# Substitutions in a minibinder against a PIN domain protein

The target was a PIN domain-containing protein from Oscillatoriophycideae, possibly a single domain of a longer chain.

Target sequence: MIIVDTGFWVALFNNKDQYHLIAQQTLAQYSSQPLITTWCVLTESCHLLLQRSPNLYTGVEKQIKLMNVFERHPQKFLLFHLENTHLERIQDLMKQYQSLPMDLADASLVILAEELGNGLILSIDNRDFNTYRWKNKKPFINLFSNF

Starting minibinder, 93 residues: SEKKMEEIMRGQAKGVVAKIAQFRLAQGQDDGLDDAKTAEMEEILLKITQESGGEEAKIRAKIVEHGLPFNDEEVEIVVRFIVAFYEQQEILN

This is the structural model for those sequences.
């Protein structure tokens, strides 16, 4: 099971993204593995797909296409829900990483890694996920950085 | 386009070769792959992915036809990964 961040979703679903082909090639390399993300990341991904599209109708179509893979294929494209009980840990993470800074979407992926017991991630921004640790000490392994 | 799809299928072929190597090493074996043999196996797996269209029986027949040195477990790995690739492409497109 592989965690996916905002930048990778945007690269996959925006055909104008400079990483579009590379993201498709990378995903094809791991085609047997389910993908998981958070609602925070999905919200941010949809916002960027709308914002970066050349017109309203194209942006809306891309958002819907992204949401459809989770709706139609929930065993292969999973969404993780944050609970109120995660908020204390999220605040601690944001304080620990305040110099980056860590936003809510990034914090939600650290929580997800801790709940899974797994740090495999697809991320375009390797700098942040090279810095973050889950369970305070465990590194993320960015499968995209292998290019 | 056909060129774009071929490049995506190269990602799939690389993933299959990596999985075969991991499986052989987990069995306590040499993976039997240097850079040249890896590139050759990737190219053959690309052709099988293209020619089979993800049909399991065609994948199996093409493995034999191309003379790939896979045991029964490695054949099952290849079949599962190529089928999963076509399922993923259908979902994303």
């Amino acid at each position: 099971m592989i965690i996916v961040d905002t930048g990778f979703w945007v690269a996959l679903f925006n055909n104008k993204d400079q990483y579009h082909l590379i993201a498709q090639q990378t995903l094809a390399q791991y085609s047997s593995q389910p993908l998981i993300t958070t609602w925070c990341v999905l919200t941010e991904s949809c916002h960027l797909l709308l914002q970066r599209s050349p017109n309203l109708y194209t942006g809306v179509e891309k958002q819907i296409k992204l949401m459809n893979v989770f709706e139609r294929h929930p065993q292969k494209f999973l969404l993780f829900h944050l609970e109120n009980t995660h908020l204390e840990r999220i605040q601690d993470l944001m304080k620990q990483y305040q110099s980056l800074p860590m936003d809510l979407a990034d914090a939600s992926l650290v929580i997800l890694a801790e709940e899974l017991g797994n740090g495999l991630i697809l991320s375009i921004d390797n700098r942040d996920f090279n810095t973050y640790r889950w369970k305070n000490k465990k590194p993320f392994i960015n499968l995209f950085s292998n290019f | 386009s056909e060129k774009k799809m071929e490049e995506i299928m190269r990602g799939q072929a690389k993933g299959v070769v990596a999985k075969i190597a991991q499986f052989r090493l987990a069995q306590g074996q040499d993976d039997g792959l240097d850079d040249a043999k890896t590139a050759e196996m990737e190219e053959i797996l690309l052709k099988i992915t293209q020619e089979s269209g993800g049909e399991e029986a065609k994948i199996r027949a093409k493995i034999v036809e191309h003379g790939l040195p896979f045991n029964d477990e490695e054949v099952e790995i290849v079949v599962r990964f190529i089928v999963a690739f076509y399922e993923q492409q259908e979902i994303l497109n």

The site centred on a helical stretch of the target from Leu21 to Gln29, the following loop with Ser31 and Ser32, and a patch formed by Val69, His73 and Phe77. The binder met it with helices 1 and 4. All structures and outcomes here were computed, so the verdicts reflect predicted interfaces rather than measured affinities. Each variant was made from the running best, initially the starting design, and compared with it.

## 1. Ile91 to Leu

Changing Ile91 to Leu in helix 4 was predicted to be very harmful. Isoleucine had rested against the target's Val69, His73 and Phe77, whereas leucine no longer reached Val69. The binder also lost Glu87's salt bridge to target Lys76 and Gln88's hydrogen bond to the backbone of target Leu27. Since the two side chains are isomers, branching probably mattered more than size.

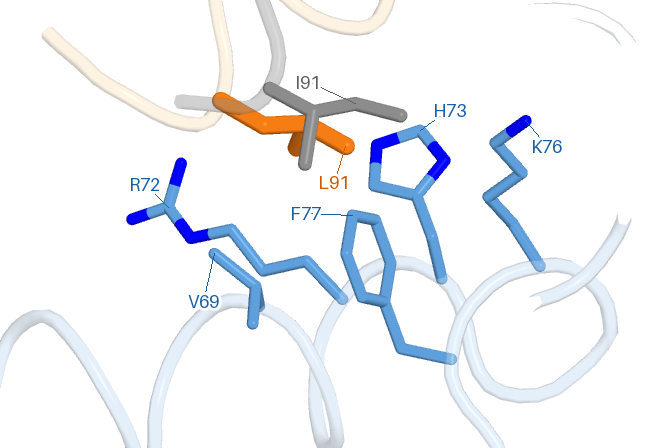
Ile91 to Leu near target Val69, His73 and Phe77, with the old side chain gray, the new one orange and target residues blue. In every panel, a dashed line is a polar contact in that particular model; the text counts only contacts that most of the models share.

## 2. Glu7 to Leu and Phe85 to Gln

Together, Glu7 to Leu in helix 1 and Phe85 to Gln in helix 4 were predicted to be severely harmful. Glu7 had touched target Leu21 and Phe85 had covered target Ala28, but the variant could not be placed reliably. Putting a polar amide beside alanine's methyl group may have been costly, though neither substitution was tested alone.

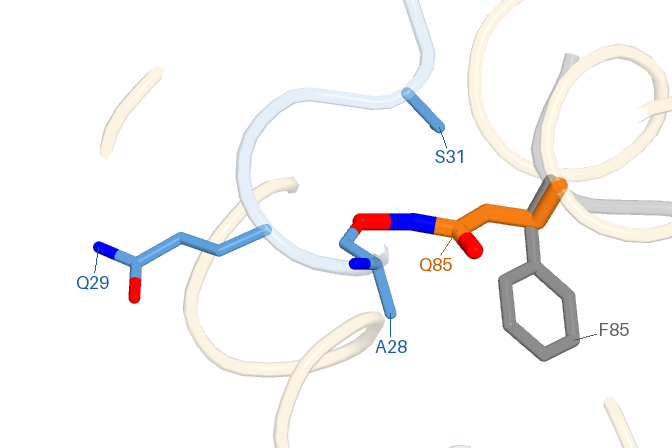
Phe85 to Gln, with target Ala28, Gln29 and Ser31.

## 3. Lys4 to Glu

Lys4 to Glu, a charge reversal in helix 1, was predicted to be harmless but brought no gain and was not kept. Lysine had only grazed the target's His20, Leu21 and Gln24, and glutamate just brushed Leu21, suggesting a peripheral position. Binder Gln88 again lost its bond to target Leu27, so that loss alone was unlikely to explain variant 1.

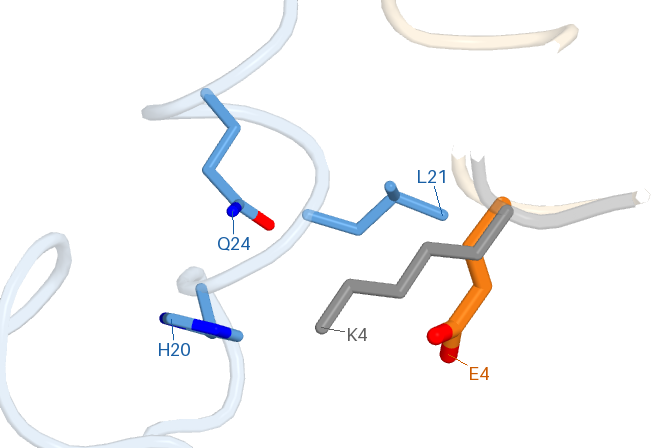
Lys4 to Glu beside target His20, Leu21 and Gln24.

## 4. Ile8 to Met and Leu92 to Phe

Pairing Ile8 to Met in helix 1 with Leu92 to Phe in helix 4 was predicted to be very harmful. Ile8 had leaned on target Gln24, while Leu92 had skimmed a largely nonpolar target surface including Phe13, Leu27 and Phe77. No dependable binding arrangement emerged, so it was unclear whether the flexible methionine, the bulky ring or both were responsible.

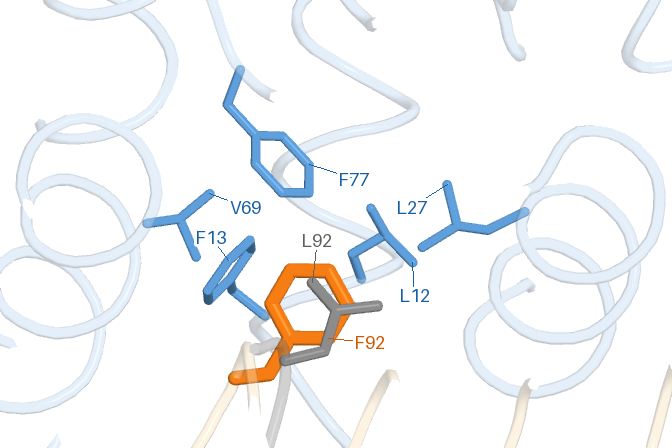
Leu92 to Phe among target Phe13, Leu27, Val69 and Phe77.

## 5. Gly11 to Leu

A strongly harmful effect was predicted for Gly11 to Leu in helix 1. Glycine had made only glancing contact with the target's Gln25, Ala28 and Gln29, and with leucine the binder's position became uncertain. Having no side chain may have let the binder and target helices approach closely.

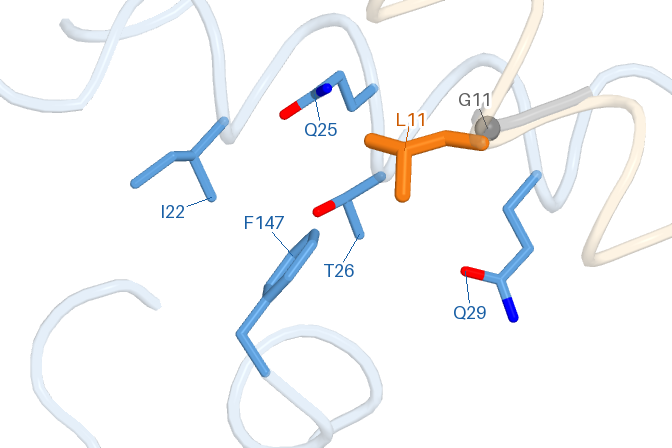
Gly11 to Leu, laid onto the earlier design's pose, with target Gln25, Gln29 and Phe147.

## 6. Phe81 to Ile and Glu87 to Arg

Two helix 4 substitutions, Phe81 to Ile and Glu87 to Arg, were jointly predicted to be very harmful. Phe81 had lain against target Ser32, and Glu87 had formed the salt bridge with target Lys76. Arginine could have turned that attraction into repulsion, but without a trustworthy model of the complex the cause remained open.

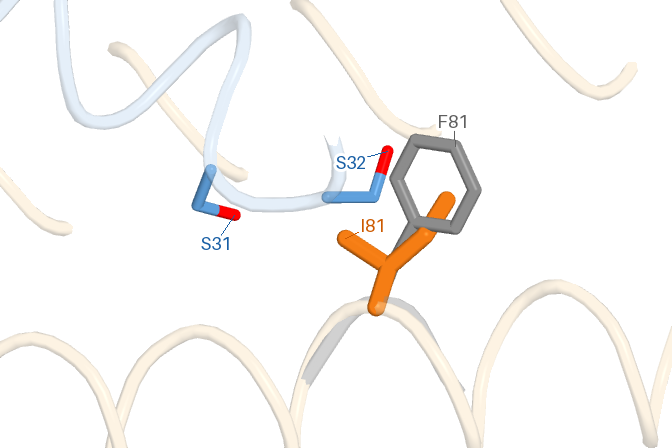
Phe81 to Ile, laid onto the earlier design's pose, with target Ser31 and Ser32.

## 7. Gln12 to Leu

Gln12 to Leu in helix 1 was predicted to be helpful, and this variant became the running best. Both residues contacted target Ala28, but a nonpolar leucine plausibly suited its methyl group better. Helix 4 also gained contacts: the backbone of Phe81 hydrogen-bonded to target Ser31 and Leu92 met target Phe13, while Ala84 shifted from target Ser32 to Ser31.

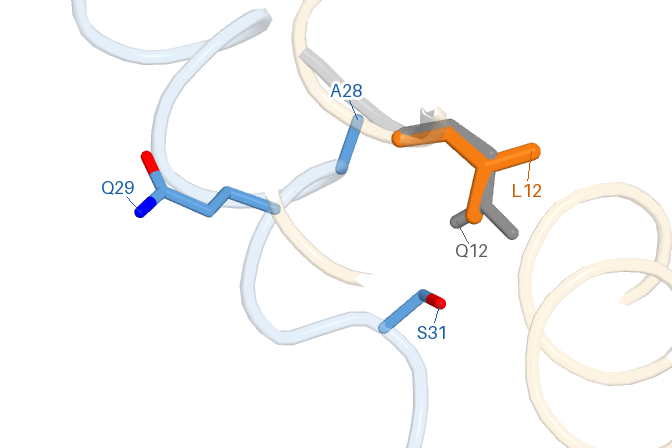
Gln12 to Leu facing target Ala28, Gln29 and Ser31.

## 8. Gly15 to Gln and Phe81 to Asp

The prediction for Gly15 to Gln in helix 1 with Phe81 to Asp in helix 4 was strongly harmful. Gln15 pressed against target Gln29, which glycine had scarcely reached, and Asp81 only grazed the target serines that Phe81 had engaged. The binder's Leu12 and Lys14 lost their contacts with target Ala28 and Gln29, respectively, so added bulk at position 15 may have displaced helix 1.

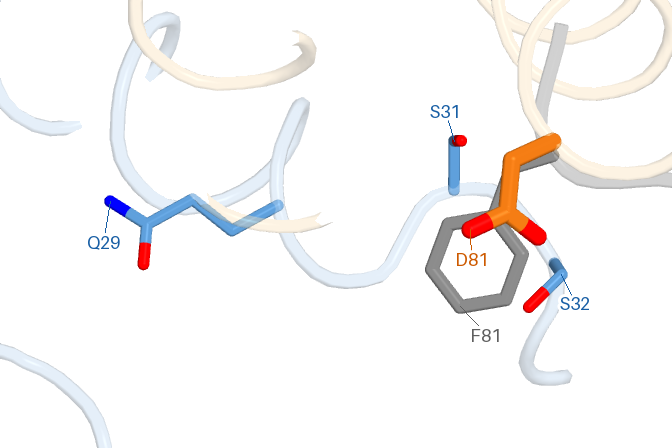
Phe81 to Asp, with target Gln29, Ser31 and Ser32.

## 9. Ala18 to Gln and Phe81 to Asp

Combining Ala18 to Gln in helix 1 with Phe81 to Asp was predicted to be helpful, and both were carried forward. Ala18 had lacked a steady partner, whereas Gln18 hydrogen-bonded to target Gln29. Asp81 kept the backbone bond to target Ser31 and hydrogen-bonded to target Ser32, as did binder Lys19, although Leu92's backbone lost a bond to target Lys65.

Polar partners appeared to suit this polar stretch. Neither substitution earned sole credit, and the contrast with variant 8 suggested that Asp81's contacts depended on the accompanying change.

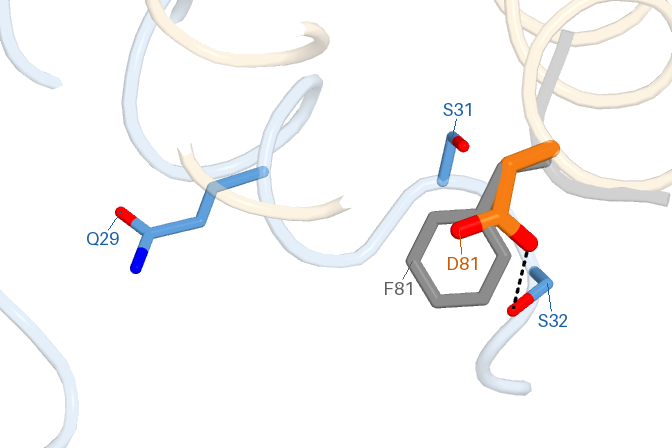
Phe81 to Asp beside target Gln29, Ser31 and Ser32.

## 10. Asp81 to Glu

Lengthening Asp81 to Glu was predicted to be harmless, with no advantage, so aspartate stayed. Glutamate retained the hydrogen bond to target Ser32 but not the backbone bond to Ser31, and the binder's Lys19 and Gln88 lost their hydrogen bonds to the target. Either carboxylate seemed able to serve the serine hydroxyl.

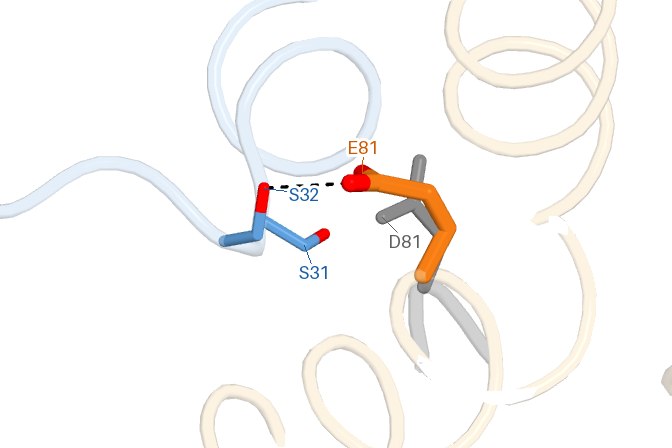
Asp81 to Glu next to target Ser31 and Ser32.

## 11. Glu7 to Thr and Gly11 to Gln

In helix 1, Glu7 to Thr with Gly11 to Gln was predicted to be harmful. Thr7 touched target Gln25 but gave up the backbone bond to it and the contact with target Leu21. Gln11 settled against target Gln25, Gln29 and Phe147, while the binder's Lys14 and Gln18 both lost hold of Gln29. The new glutamine may have crowded out better interactions.

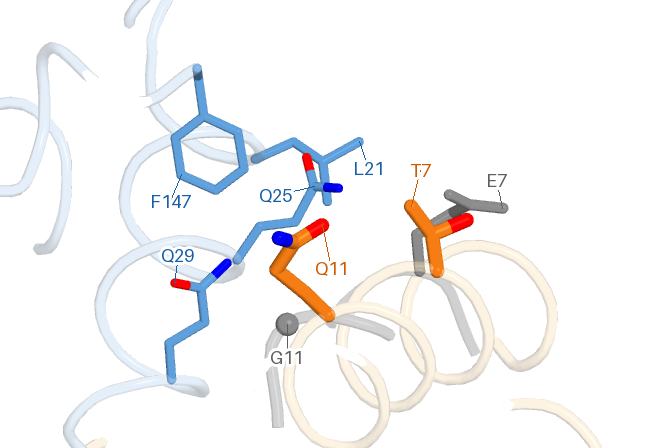
Gly11 to Gln and Glu7 to Thr, with target Leu21, Gln25, Gln29 and Phe147.

## 12. Ile8 to Thr and Lys14 to Leu

Ile8 to Thr and Lys14 to Leu, both in helix 1, were predicted to be highly harmful as a pair. Thr8 still met target Gln24, though threonine offers less nonpolar surface. Leu14 kept lysine's contact with target Gln29 but missed Phe147, and binder Gln88 lost its bond to target Leu27. These modest changes did not fully explain so large an effect.

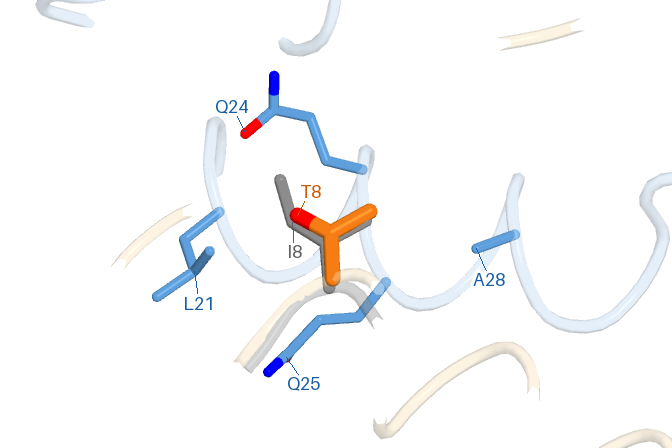
Ile8 to Thr near target Leu21, Gln24, Gln25 and Ala28.

## 13. Gly11 to Gln and Leu12 to Phe

The adjacent substitutions Gly11 to Gln and Leu12 to Phe were predicted to be very harmful. Gln11 again lodged against target Gln25, Gln29 and Phe147, and Phe12 took leucine's place on target Ala28. Binder Glu7 lost target Leu21, while Lys14 and Gln18 lost target Gln29. Enlarging both residues probably overfilled the space between the helices.

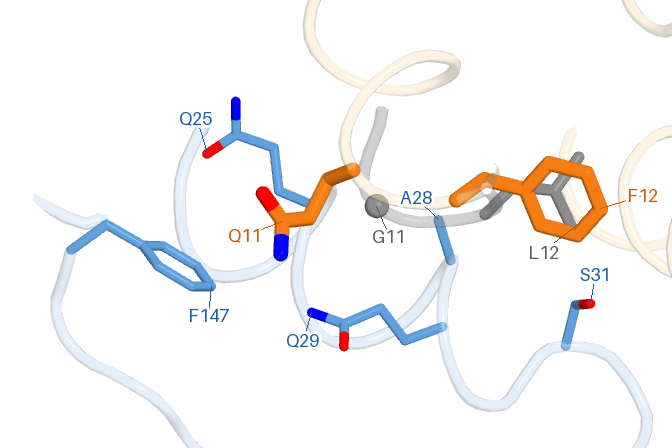
Gly11 to Gln and Leu12 to Phe, with target Gln25, Ala28, Gln29 and Phe147.

## 14. Ala84 to Ser

Ala84 to Ser in helix 4 was predicted to be harmless and left the running best unchanged. Serine sat against target Ser31 and Ser32 as alanine had, and binder Lys4 gained contact with target Leu21. The added hydroxyl made no new hydrogen bond to the target, suggesting that either small residue would do.

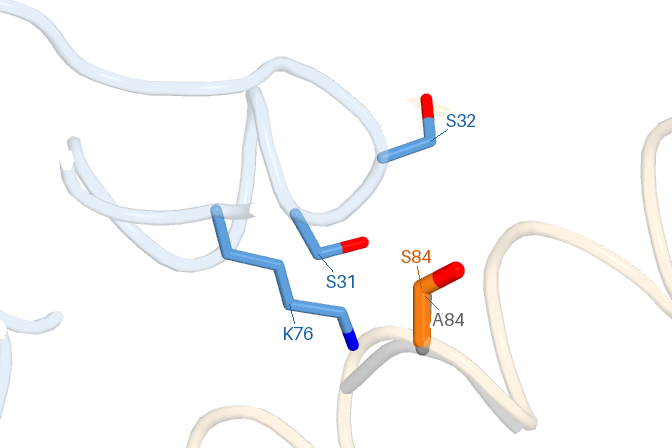
Ala84 to Ser beside target Ser31, Ser32 and Lys76.

## 15. Glu7 to Leu and Lys19 to Asn

Glu7 to Leu with Lys19 to Asn, both in helix 1, was predicted to be helpful and gave a new running best. Leu7 preserved the contact with target Leu21 and the backbone bond to target Gln25, and binder Lys4 also reached Leu21. Asn19 lost lysine's bond to target Ser32 and found no steady replacement.

A better hydrophobic match with Leu21 was a plausible reason, though it was not isolated. The result also cast suspicion on Phe85 to Gln in variant 2.

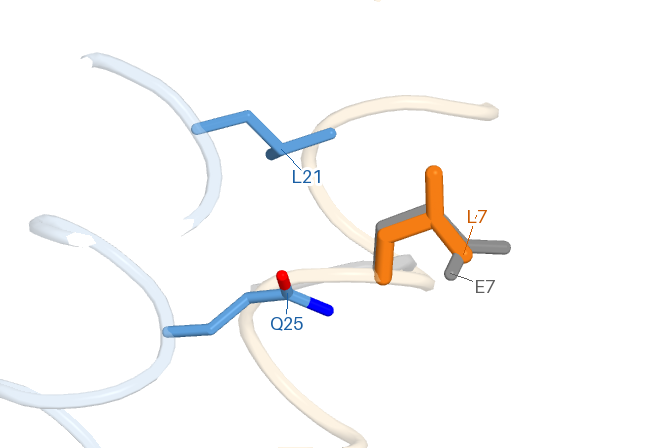
Glu7 to Leu, with target Leu21 and Gln25.

## 16. Leu92 to Val

Shortening Leu92 to Val at the end of helix 4 was predicted to be harmless, an even trade that was not adopted. Leucine had touched target Phe13 and Leu27, and valine reached only Leu27. The Phe13 contact therefore appeared dispensable.

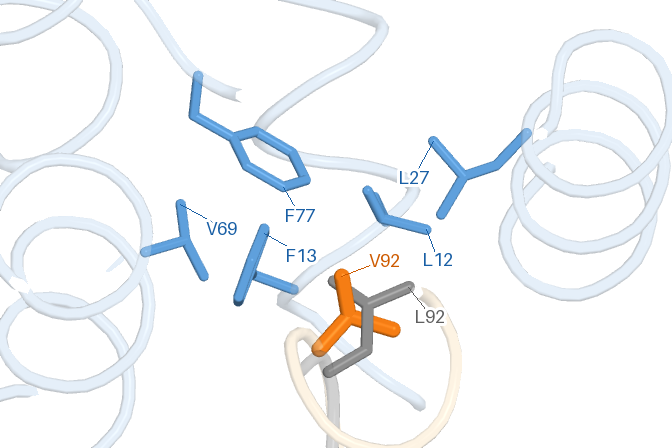
Leu92 to Val among target Phe13, Leu27, Val69 and Phe77.

## 17. Leu12 to Tyr

On its own, Leu12 to Tyr in helix 1 was predicted to be severely harmful. Tyrosine still touched target Ala28, but helix 4 loosened from the target loop: Arg80 lost contact with Ser32, Ala84 lost Ser31, and Asp81 lost its backbone bond to Ser31. As in variant 13, an aromatic ring may have been too large here.

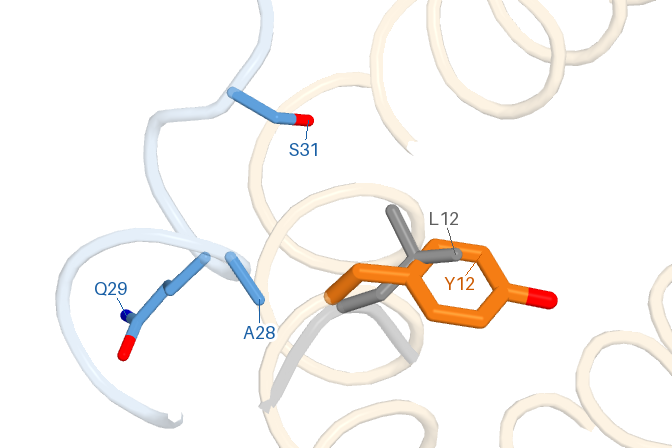
Leu12 to Tyr facing target Ala28, Gln29 and Ser31.

## The final design

Variant 15 was the best overall, with a confidently modelled interface predicted to be far better than the starting one. It carried Glu7 to Leu, Gln12 to Leu, Ala18 to Gln, Lys19 to Asn and Phe81 to Asp.

Final sequence: SEKKMELIMRGLAKGVVQNIAQFRLAQGQDDGLDDAKTAEMEEILLKITQESGGEEAKIRAKIVEHGLPFNDEEVEIVVRDIVAFYEQQEILN

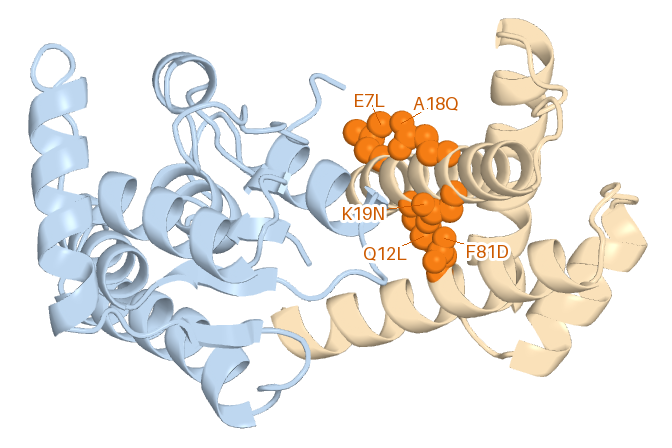
The final complex, with the target pale blue, the binder pale orange and side chains that differ from the start as orange spheres.

## What this target wants from a binder

On helix 1, the predictions favored medium-sized aliphatic side chains: Leu7 against target Leu21, Ile8 against target Gln24, and Leu12 against target Ala28. Further along, they favored a design with the long, polar Lys14 and Gln18 around target Gln29. Of these positions, only 12 was tested alone.

On helix 4, the favored design offered the target's Ser31 and Ser32 an acidic residue at 81 and a small one at 84. Phe85 covered target Ala28, Gln88 bonded to the backbone of target Leu27, and the β-branched Ile91 fitted the target's Val69, His73 and Phe77. Binder position 92 accepted leucine or valine, and position 4 either charge.

The predictions argued most directly against leucine at binder positions 11 and 91 and tyrosine at 12. Paired substitutions also suggested keeping glycine at 11 and 15 and avoiding phenylalanine at 12, glutamine at 85 and arginine at 87. Where the helices ran close, leaving room appeared to matter more than adding contacts.